# A helical minibinder against a bacterial N-acetyltransferase

This site on a bacterial N-acetyltransferase mixes two kinds of chemistry. Nonpolar side chains on its helices lie close to aspartates, glutamates and a histidine, so a binder has to cover a greasy surface while accommodating charged and polar groups right beside it. All structures and binding changes described here come from computation, with none measured in an experiment.

Target sequence: MDKDVPDRRGDDDENAQAVLHHEREYVTADGAVFPRKVEIEIREMEVDDIPAVFHLGEEIFTASETPTLYRTWDEFEITSLFNADQEYCFVAEMDDQLVGFALGTTVTKRKSAWKYGYLIWLGVSPKHQRQGIANRLFDHFEDKMTEEGVRIFMVDTEASNISALEFFKKRGFGNPEEHIYLSMNPKTYEQEKRKQQLAARKHKNGVNNHNENGHTAEST

Starting binder, 86 residues: GLLELFEYALKKNKNLRSAKNFFKKVMLAFLLETIDDPKDLKEYFKIMEEFFKEADKVKTLEEFDKVVDKYTKKLEKLKEKVEAKQ

Folding the sequences together gives this model.
């Protein structure tokens, strides 16, 4: 039997069934024993939450993933999102412990009345999976964004993150677009160019066919 | 500067709870406006985290003033280090 047993206490009829505060008090009329209820609270993030959110995100996002120039979980990222958009940042608590968070922002484009809502980070403690926390965090985020006039919700995730893709599809996200990020390290690039130039000069000298050195006028 | 922000916060917050909250936000603003080197960012965030913990333990404004003085000195040292790199 699942641990999430519905509580019918919409009334004070304790004569029919009793819900008790300790293990023996959670015995129903048929003798079933239920553990203490665990309540999850979703609320707006406060400044006091910043260290705990950062450390939880380190556990979730950085263990095996390579940070990219596009988005990195670091101290600046969390504090800047909170400072700019505290009202779109939410945390989940269980027994006074932070177990999840949702961090987002809004963007208004041009002179349009359209406001875009971006969910930047959504994380749940690995120890508290399968309790609906991600959905509840997103519900609060979505409700607040909608209340503030957001017309389009945006999210991005790595194409290999199948669980995130399925989660967001179930929340109504669609029309995926793939993006390609390319990078260039000037020092590495110059080293490769120098190696190619040296190899070309060795080949040209080995042929000993004519006295021409490099030919291209691709100068800069 | 940072000291000016601290003095402003003290004048604006007459009770302990408000003073703690406001100083925590002052440290957040300093991080965002002053720190741009990854090593300094990590160092500042650690200092901020320590401040949060010590601030939460004190029960009087007098005790809190001592915590503020301690961390103002730490932040001034970090500020000098950051400015020396420029």
């Amino acid at each position: 039997m699942d641990k999430d047993v519905p509580d019918r206490r919409g009334d004070d009829d304790e004569n029919a069934q009793a819900v008790l505060h300790h293990e023996r008090e959670y015995v129903t009329a048929d003798g079933a024993v239920f553990p203490r209820k665990v309540e999850i609270e979703i609320r707006e993030m406060e400044v006091d939450d910043i260290p705990a959110v950062f450390h939880l995100g380190e556990e979730i996002f950085t263990a095996s993933e390579t940070p990219t120039l596009y988005r990195t979980w670091d101290e600046f990222e969390i504090t800047s999102l909170f400072n700019a958009d505290q009202e779109y940042c939410f945390v989940a608590e269980m027994d006074d412990q932070l177990v999840g968070f949702a961090l987002g922002t809004t963007v208004t484009k041009r002179k349009s009345a359209w406001k875009y809502g971006y969910l930047i980070w959504l994380g749940v403690s690995p120890k508290h999976q399968r309790q609906g926390i991600a959905n509840r965090l997103f519900d609060h985020f979505e409700d607040k964004m909608t209340e503030e006039g957001v017309r389009i919700f945006m999210v991005d995730t790595e194409a290999s993150n199948i669980s995130a893709l399925e989660f967001f599809k179930k929340r109504g996200f669609g029309n995926p677009e793939e993006h390609i990020y390319l990078s260039m390290n000037p020092k590495t690039y110059e080293q490769e160019k120098r190696k190619q130039q040296l190899a070309a000069r060795k080949h040209k000298n080995g042929v000993n066919n004519h006295n021409e050195n490099g030919h291209t006028a691709e100068s800069t | 500067g940072l000291l000016e922000l601290f003095e402003y916060a003290l004048k604006k917050n007459k009770n302990l709870r408000s003073a703690k909250n406001f100083f925590k936000k002052v440290m957040l603003a300093f991080l965002l406006e002053t720190i741009d080197d990854p090593k300094d960012l990590k160092e500042y965030f650690k200092i901020m985290e320590e401040f949060f913990k010590e601030a939460d333990k004190v029960k009087t404004l007098e005790e809190f003033d001592k915590v503020v003085d301690k961390y103002t000195k730490k932040l001034e040292k970090l500020k000098e280090k950051v400015e020396a790199k420029q």

The starting design presents its second and third helices. On helix 2, K24 and K25 meet target V47, with K24 also pairing with target D48, while L28, L31 and L32 gather around target T79. On helix 3, L41, F45 and F52 supply nonpolar contacts, K42 pairs with target E75, and E49 hydrogen-bonds to target H55.

Replacements are always in the binder, and target residues are labelled as such. Each mutant is built on and compared with the current lead, initially the starting design.

## The surfaces around target V47 and F76

F52L underperforms by a wide margin in silico. In helix 3, F52 lies against target V47 and P51, whereas the leucine mutant cannot be placed on the target with confidence. Leucine is still hydrophobic, which suggests that this patch needs the reach or flat face of a ring.

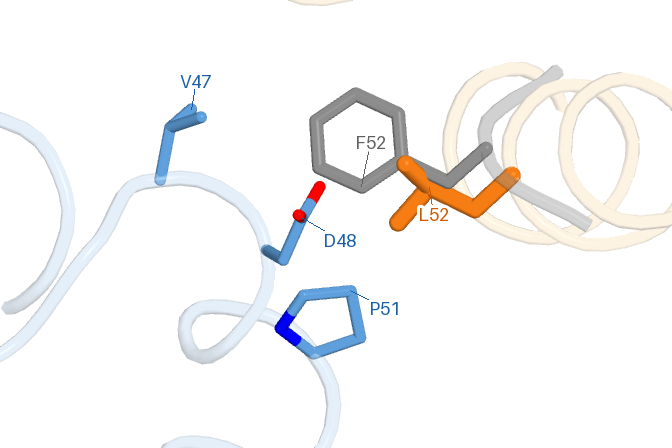
F52L overlaid on the earlier pose near target V47, D48 and P51, with the old side chain gray, the new one orange and target residues blue. Here and below, any dashes link polar atoms that lie close in one sampled model; the text goes by what most predictions agree on, which may be fewer bonds.

N21R/L41F/M48Y comes out ahead in the prediction and becomes the current lead. On helix 2, N21 only grazes target V47, while arginine reaches both V47 and D48 and forms a salt bridge with the latter. On helix 3, F41 keeps the leucine's contacts with target E75 and F76 and adds T79. Position 48 stays marginal as either methionine or tyrosine. The new charge pair and larger nonpolar surface plausibly outweigh a few contacts lost along helix 2, but the credit cannot be divided.

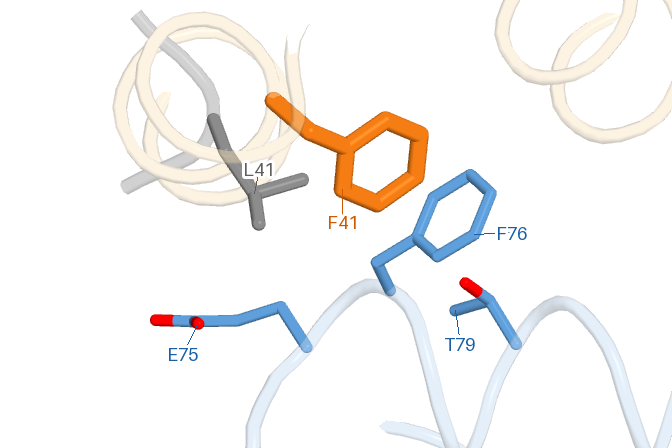
L41F beside target E75, F76 and T79.

K25I/F41V/K42H gives a large predicted loss, and no reliable binding arrangement emerges. In the lead, K25 touches target V47 and hydrogen-bonds to Q86, F41 spans target E75, F76 and T79, and K42 rests against target E75. Isoleucine cannot make that hydrogen bond, valine is much smaller than phenylalanine, and histidine is shorter than lysine and mostly uncharged. Any of these could contribute.

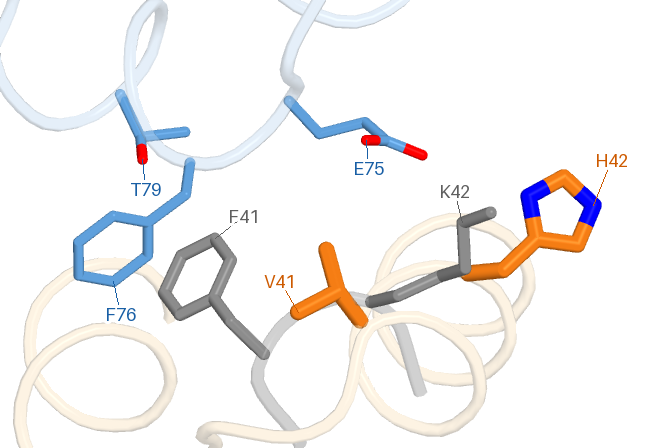
F41V and K42H with target E75, F76 and T79.

R21L/A29L/L32V, all on helix 2, is predicted to be plainly deleterious. Leucine at 21 gives up the salt bridge to target D48, and position 29 only brushes target N83 before and after. The shorter V32 keeps target N83 but trades F76 for T79. Losing the charge pair and the contact with the target's ring may outweigh the contacts that L28 gains.

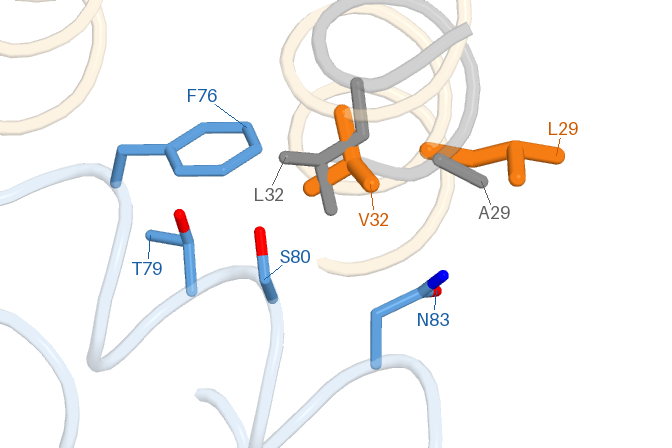
L32V and A29L near target F76, T79, S80 and N83.

## The middle of helix 3

F45Y falls far behind in the prediction. F45 sits centrally among target I50, F54, E75 and T79, and with tyrosine the complex is no longer modelled with confidence. The only addition is a hydroxyl, which probably lacks room or a good partner in this largely nonpolar setting.

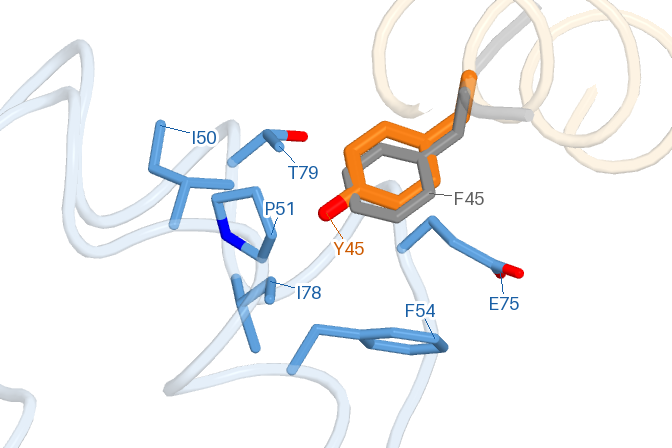
F45Y overlaid on the earlier pose among target I50, P51, F54, E75, I78 and T79.

With E49Q, the predicted loss is large. E49 lies against target H55 and hydrogen-bonds to it, whereas glutamine loses that interaction and only skims target P51 and F54. Since the two side chains are nearly the same size, the carboxylate seems to matter, perhaps as a stronger acceptor for the histidine.

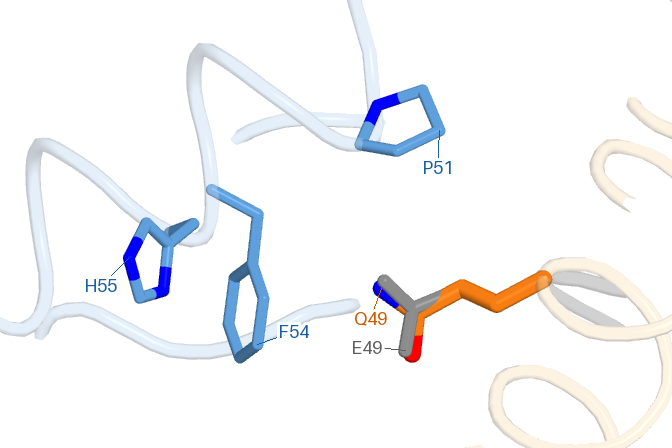
E49Q near target P51, F54 and H55.

F45L also underperforms severely in silico. The ring's contacts with target I50, F54, E75 and T79 give way to an uncertain placement of the whole binder. Hydrophobicity alone appears insufficient here, as leucine probably fills less of the space.

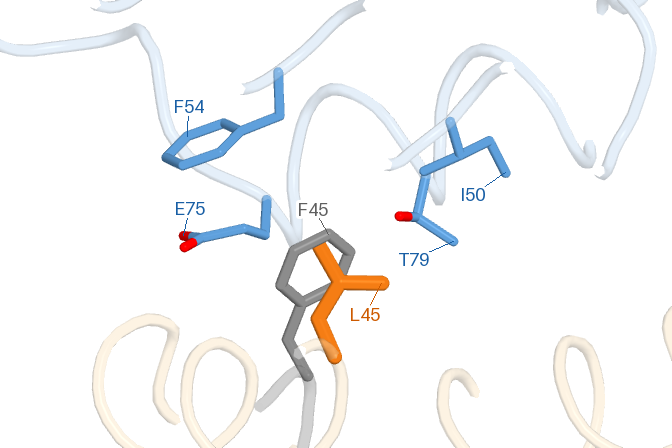
F45L with target I50, F54, E75 and T79.

## Target residues D74 to N83 and their neighbours

P38R is predicted to be plainly beneficial and is carried forward in the current lead. The proline, early in helix 3, has no stable contact with the target. Arginine forms salt bridges with target D74 and E77 and lies against F76, while binder R21 also picks up target E46. A long, positive side chain suits this acidic edge, and as a lone replacement it can be credited with the gain.

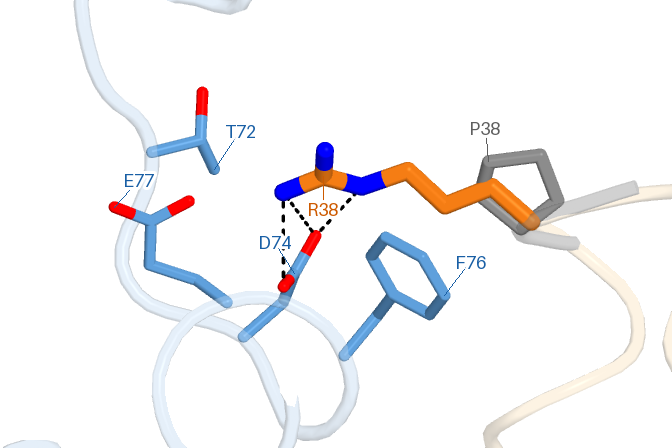
P38R beside target T72, D74, F76 and E77.

F45Y, now made on the lead containing R38, again gives a large predicted loss. This time the model places the tyrosine against target I50 and E75, without the phenylalanine's contacts to F54 and T79. Binder F52 also loses target D48. This supports the inference that the hydroxyl keeps the ring from seating properly.

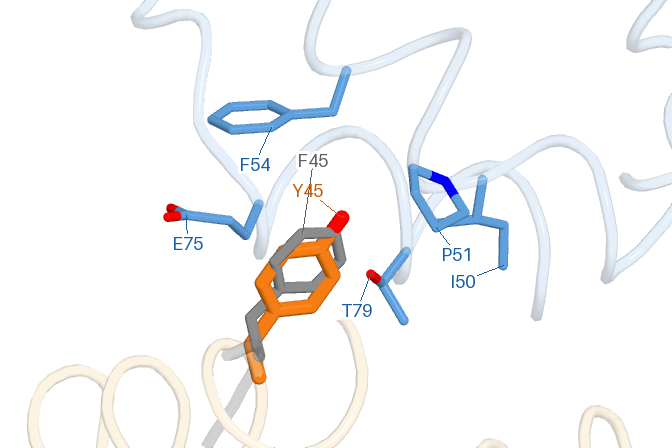
F45Y among target I50, P51, F54, E75 and T79.

R21L/A29R/L32Q comes out far behind in the prediction. L21 loses the salt bridge to target D48 and close contact with E46 and V47, and R29 scarcely reaches target N83. Q32 keeps target F76, loses N83 and hydrogen-bonds to T79 and S80, including the serine's backbone. Binder K25 loses its bond to target Q86. The new hydrogen bonds do not rescue the mutant, possibly because they only replace bonds that these groups would make with water.

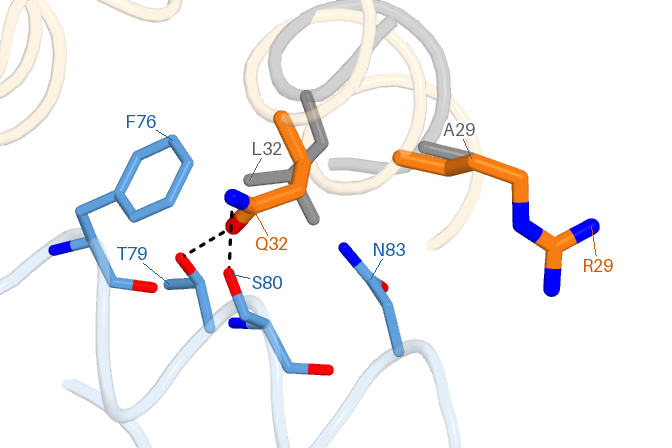
L32Q and A29R near target F76, T79, S80 and N83.

L28F/K42I/E49D is predicted to be strongly deleterious, leaving no dependable model of the complex. In the lead, L28 contacts target T79, K42 contacts target E75, and E49 meets target P51 and bonds to H55. Phenylalanine may crowd the interface, isoleucine removes a positive charge beside an acid, and aspartate may be too short to reach the histidine. These effects cannot be separated.

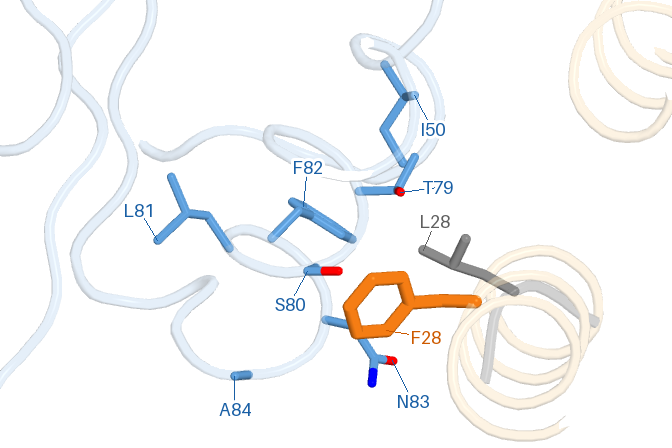
L28F overlaid on the earlier pose near target I50, T79, F82 and N83.

R38K/F41L/K42Q underperforms heavily in silico. Despite keeping a positive charge, K38 loses the salt bridges and the contact with target F76, and only brushes D74. L41 loses target T79, and Q42 hardly reaches target E75. Arginine's broad guanidinium may bridge neighbouring acids better than lysine's amine, although all three replacements thin out the same region.

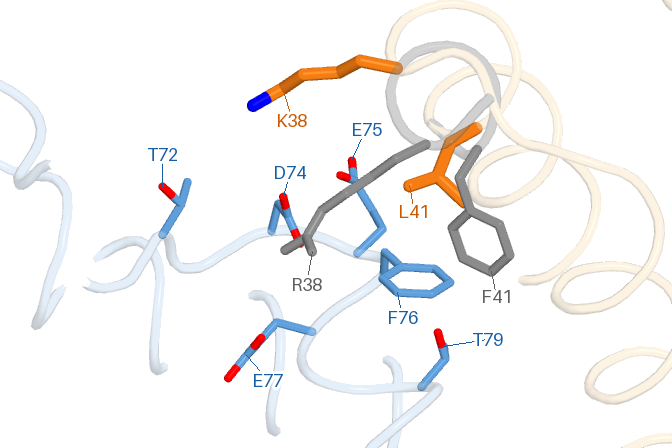
F41L and R38K beside target D74, E75, F76, E77 and T79.

## The periphery, the core and helix 2

N15D/A19I/T34L is predicted to be neutral, and the current lead stays. Position 15 is in a loop, 19 and 34 are in helix 2, and none holds a lasting target contact before or after. That probably explains why changes in charge and bulk matter so little.

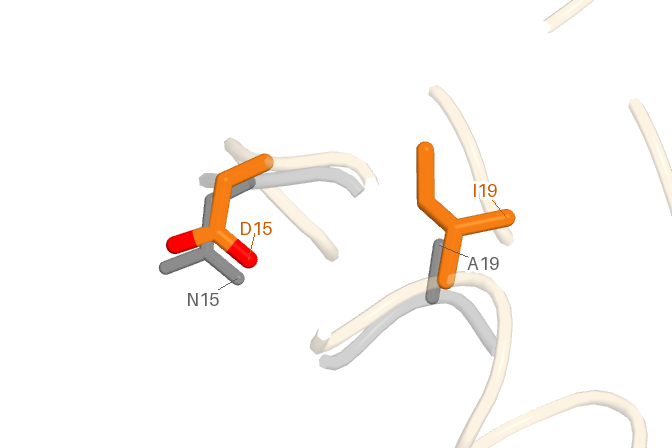
N15D and A19I, with no target residue near enough to be drawn.

For F45I, the prediction is a large loss. Isoleucine gives up the ring's contacts with target I50, F54, E75 and T79 and merely grazes P51. Binder R21 also loses its salt bridge, and F52 separates from target V47 and D48. These distant losses suggest that the ring at 45 helps position the whole binder.

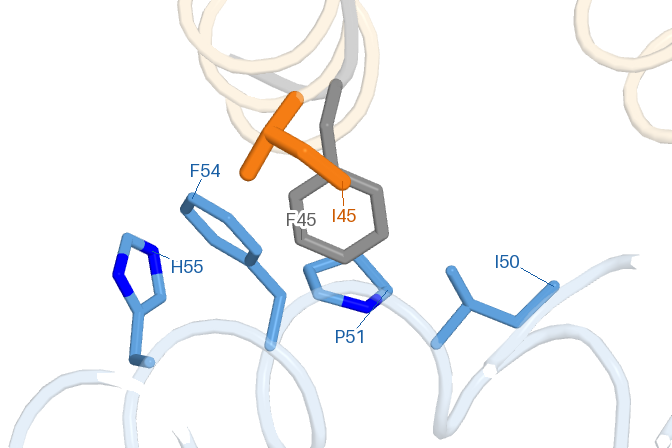
F45I near target I50, P51, F54 and H55, with the old binder overlaid on the new pose.

R21A/K24F/Y48V ends up far behind in the prediction. A21 and V48 make no persistent target contact, and F24 lies against target V47 and D48 without the lysine's charge. Neither R21 nor K24 remains to pair with target D48, which is a plausible cause, though the shrinking of position 48 could also contribute.

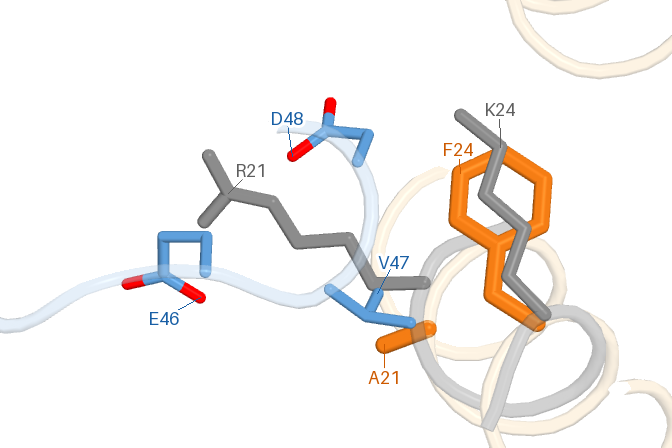
R21A and K24F beside target E46, V47 and D48.

L28V plainly underperforms in silico. Valine keeps target T79 and adds N83, but binder R21 loses target V47 and binder F45 loses target T79. The local contacts do not explain the result. The shorter, β-branched side chain may shift helix 2 or suit it less well.

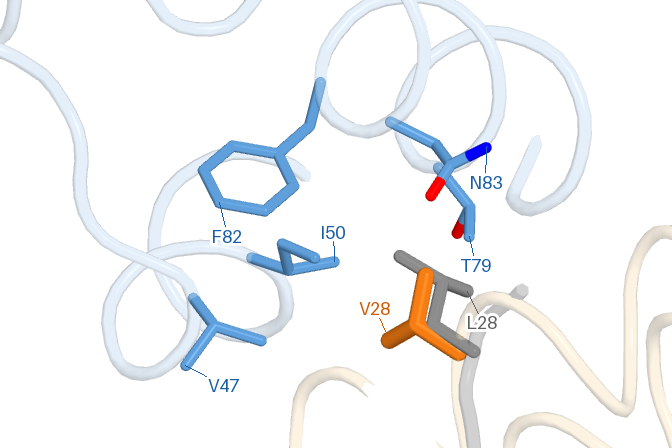
L28V near target V47, I50, T79, F82 and N83.

K24Y makes essentially no difference in the prediction and is not kept. Tyrosine gives up the salt bridge to target D48 but lies against both V47 and D48. The lysine's charge therefore looks dispensable here, perhaps because R21 still pairs with that aspartate and the ring supplies contact of its own.

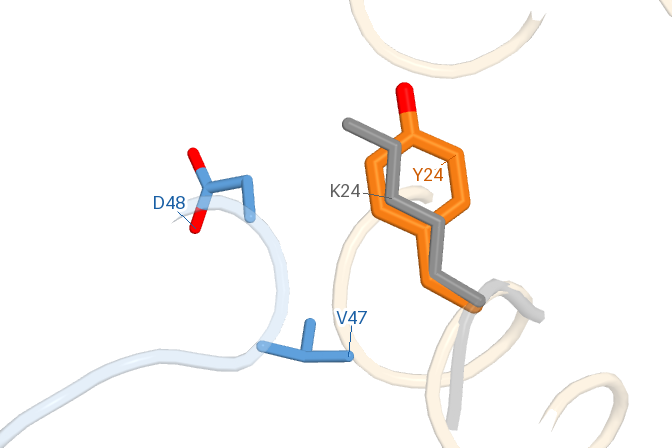
K24Y beside target V47 and D48.

## What the target asks of a binder

The best design overall is N21R/P38R/L41F/M48Y, which far outperforms the starting design in silico and has a confidently modelled interface.

Final sequence: GLLELFEYALKKNKNLRSAKRFFKKVMLAFLLETIDDRKDFKEYFKIYEEFFKEADKVKTLEEFDKVVDKYTKKLEKLKEKVEAKQ

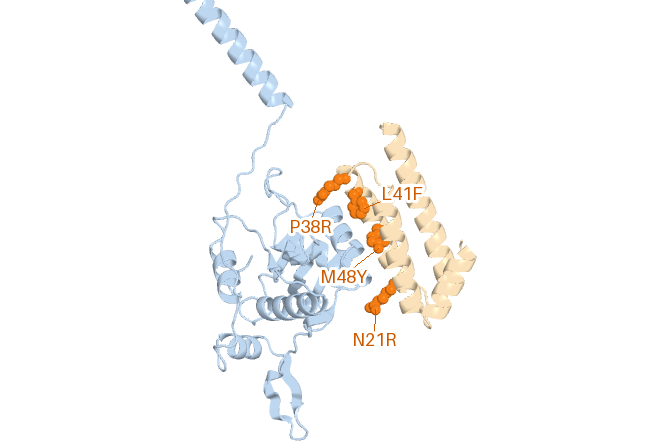
The final complex, with the target pale blue, the binder pale orange and side chains that differ from the start shown as orange spheres.

The predictions favor a nonpolar centre flanked by long, charged side chains. On helix 3, they call for phenylalanine at 45, against target I50, F54, E75 and T79, and at 52, against target V47 and P51. They also favor glutamate at 49 for target H55, arginine at 38 for target D74 and E77, and leucine at 28 on helix 2 beside target T79.

Arginine at 21 for target D48, phenylalanine at 41 and leucine at 32 for target F76, and the lysines at 25 and 42 also look worth keeping, though the evidence comes only from combined replacements. Position 24 accepts lysine or tyrosine with R21 present, and positions 15, 19 and 34 appear tolerant.

The changes to avoid, according to the predictions, are aliphatic replacements for the rings at 45 and 52, a hydroxyl on the ring at 45, an amide at 49, a shorter side chain at 28, and probably leaving target D48 without a positive partner.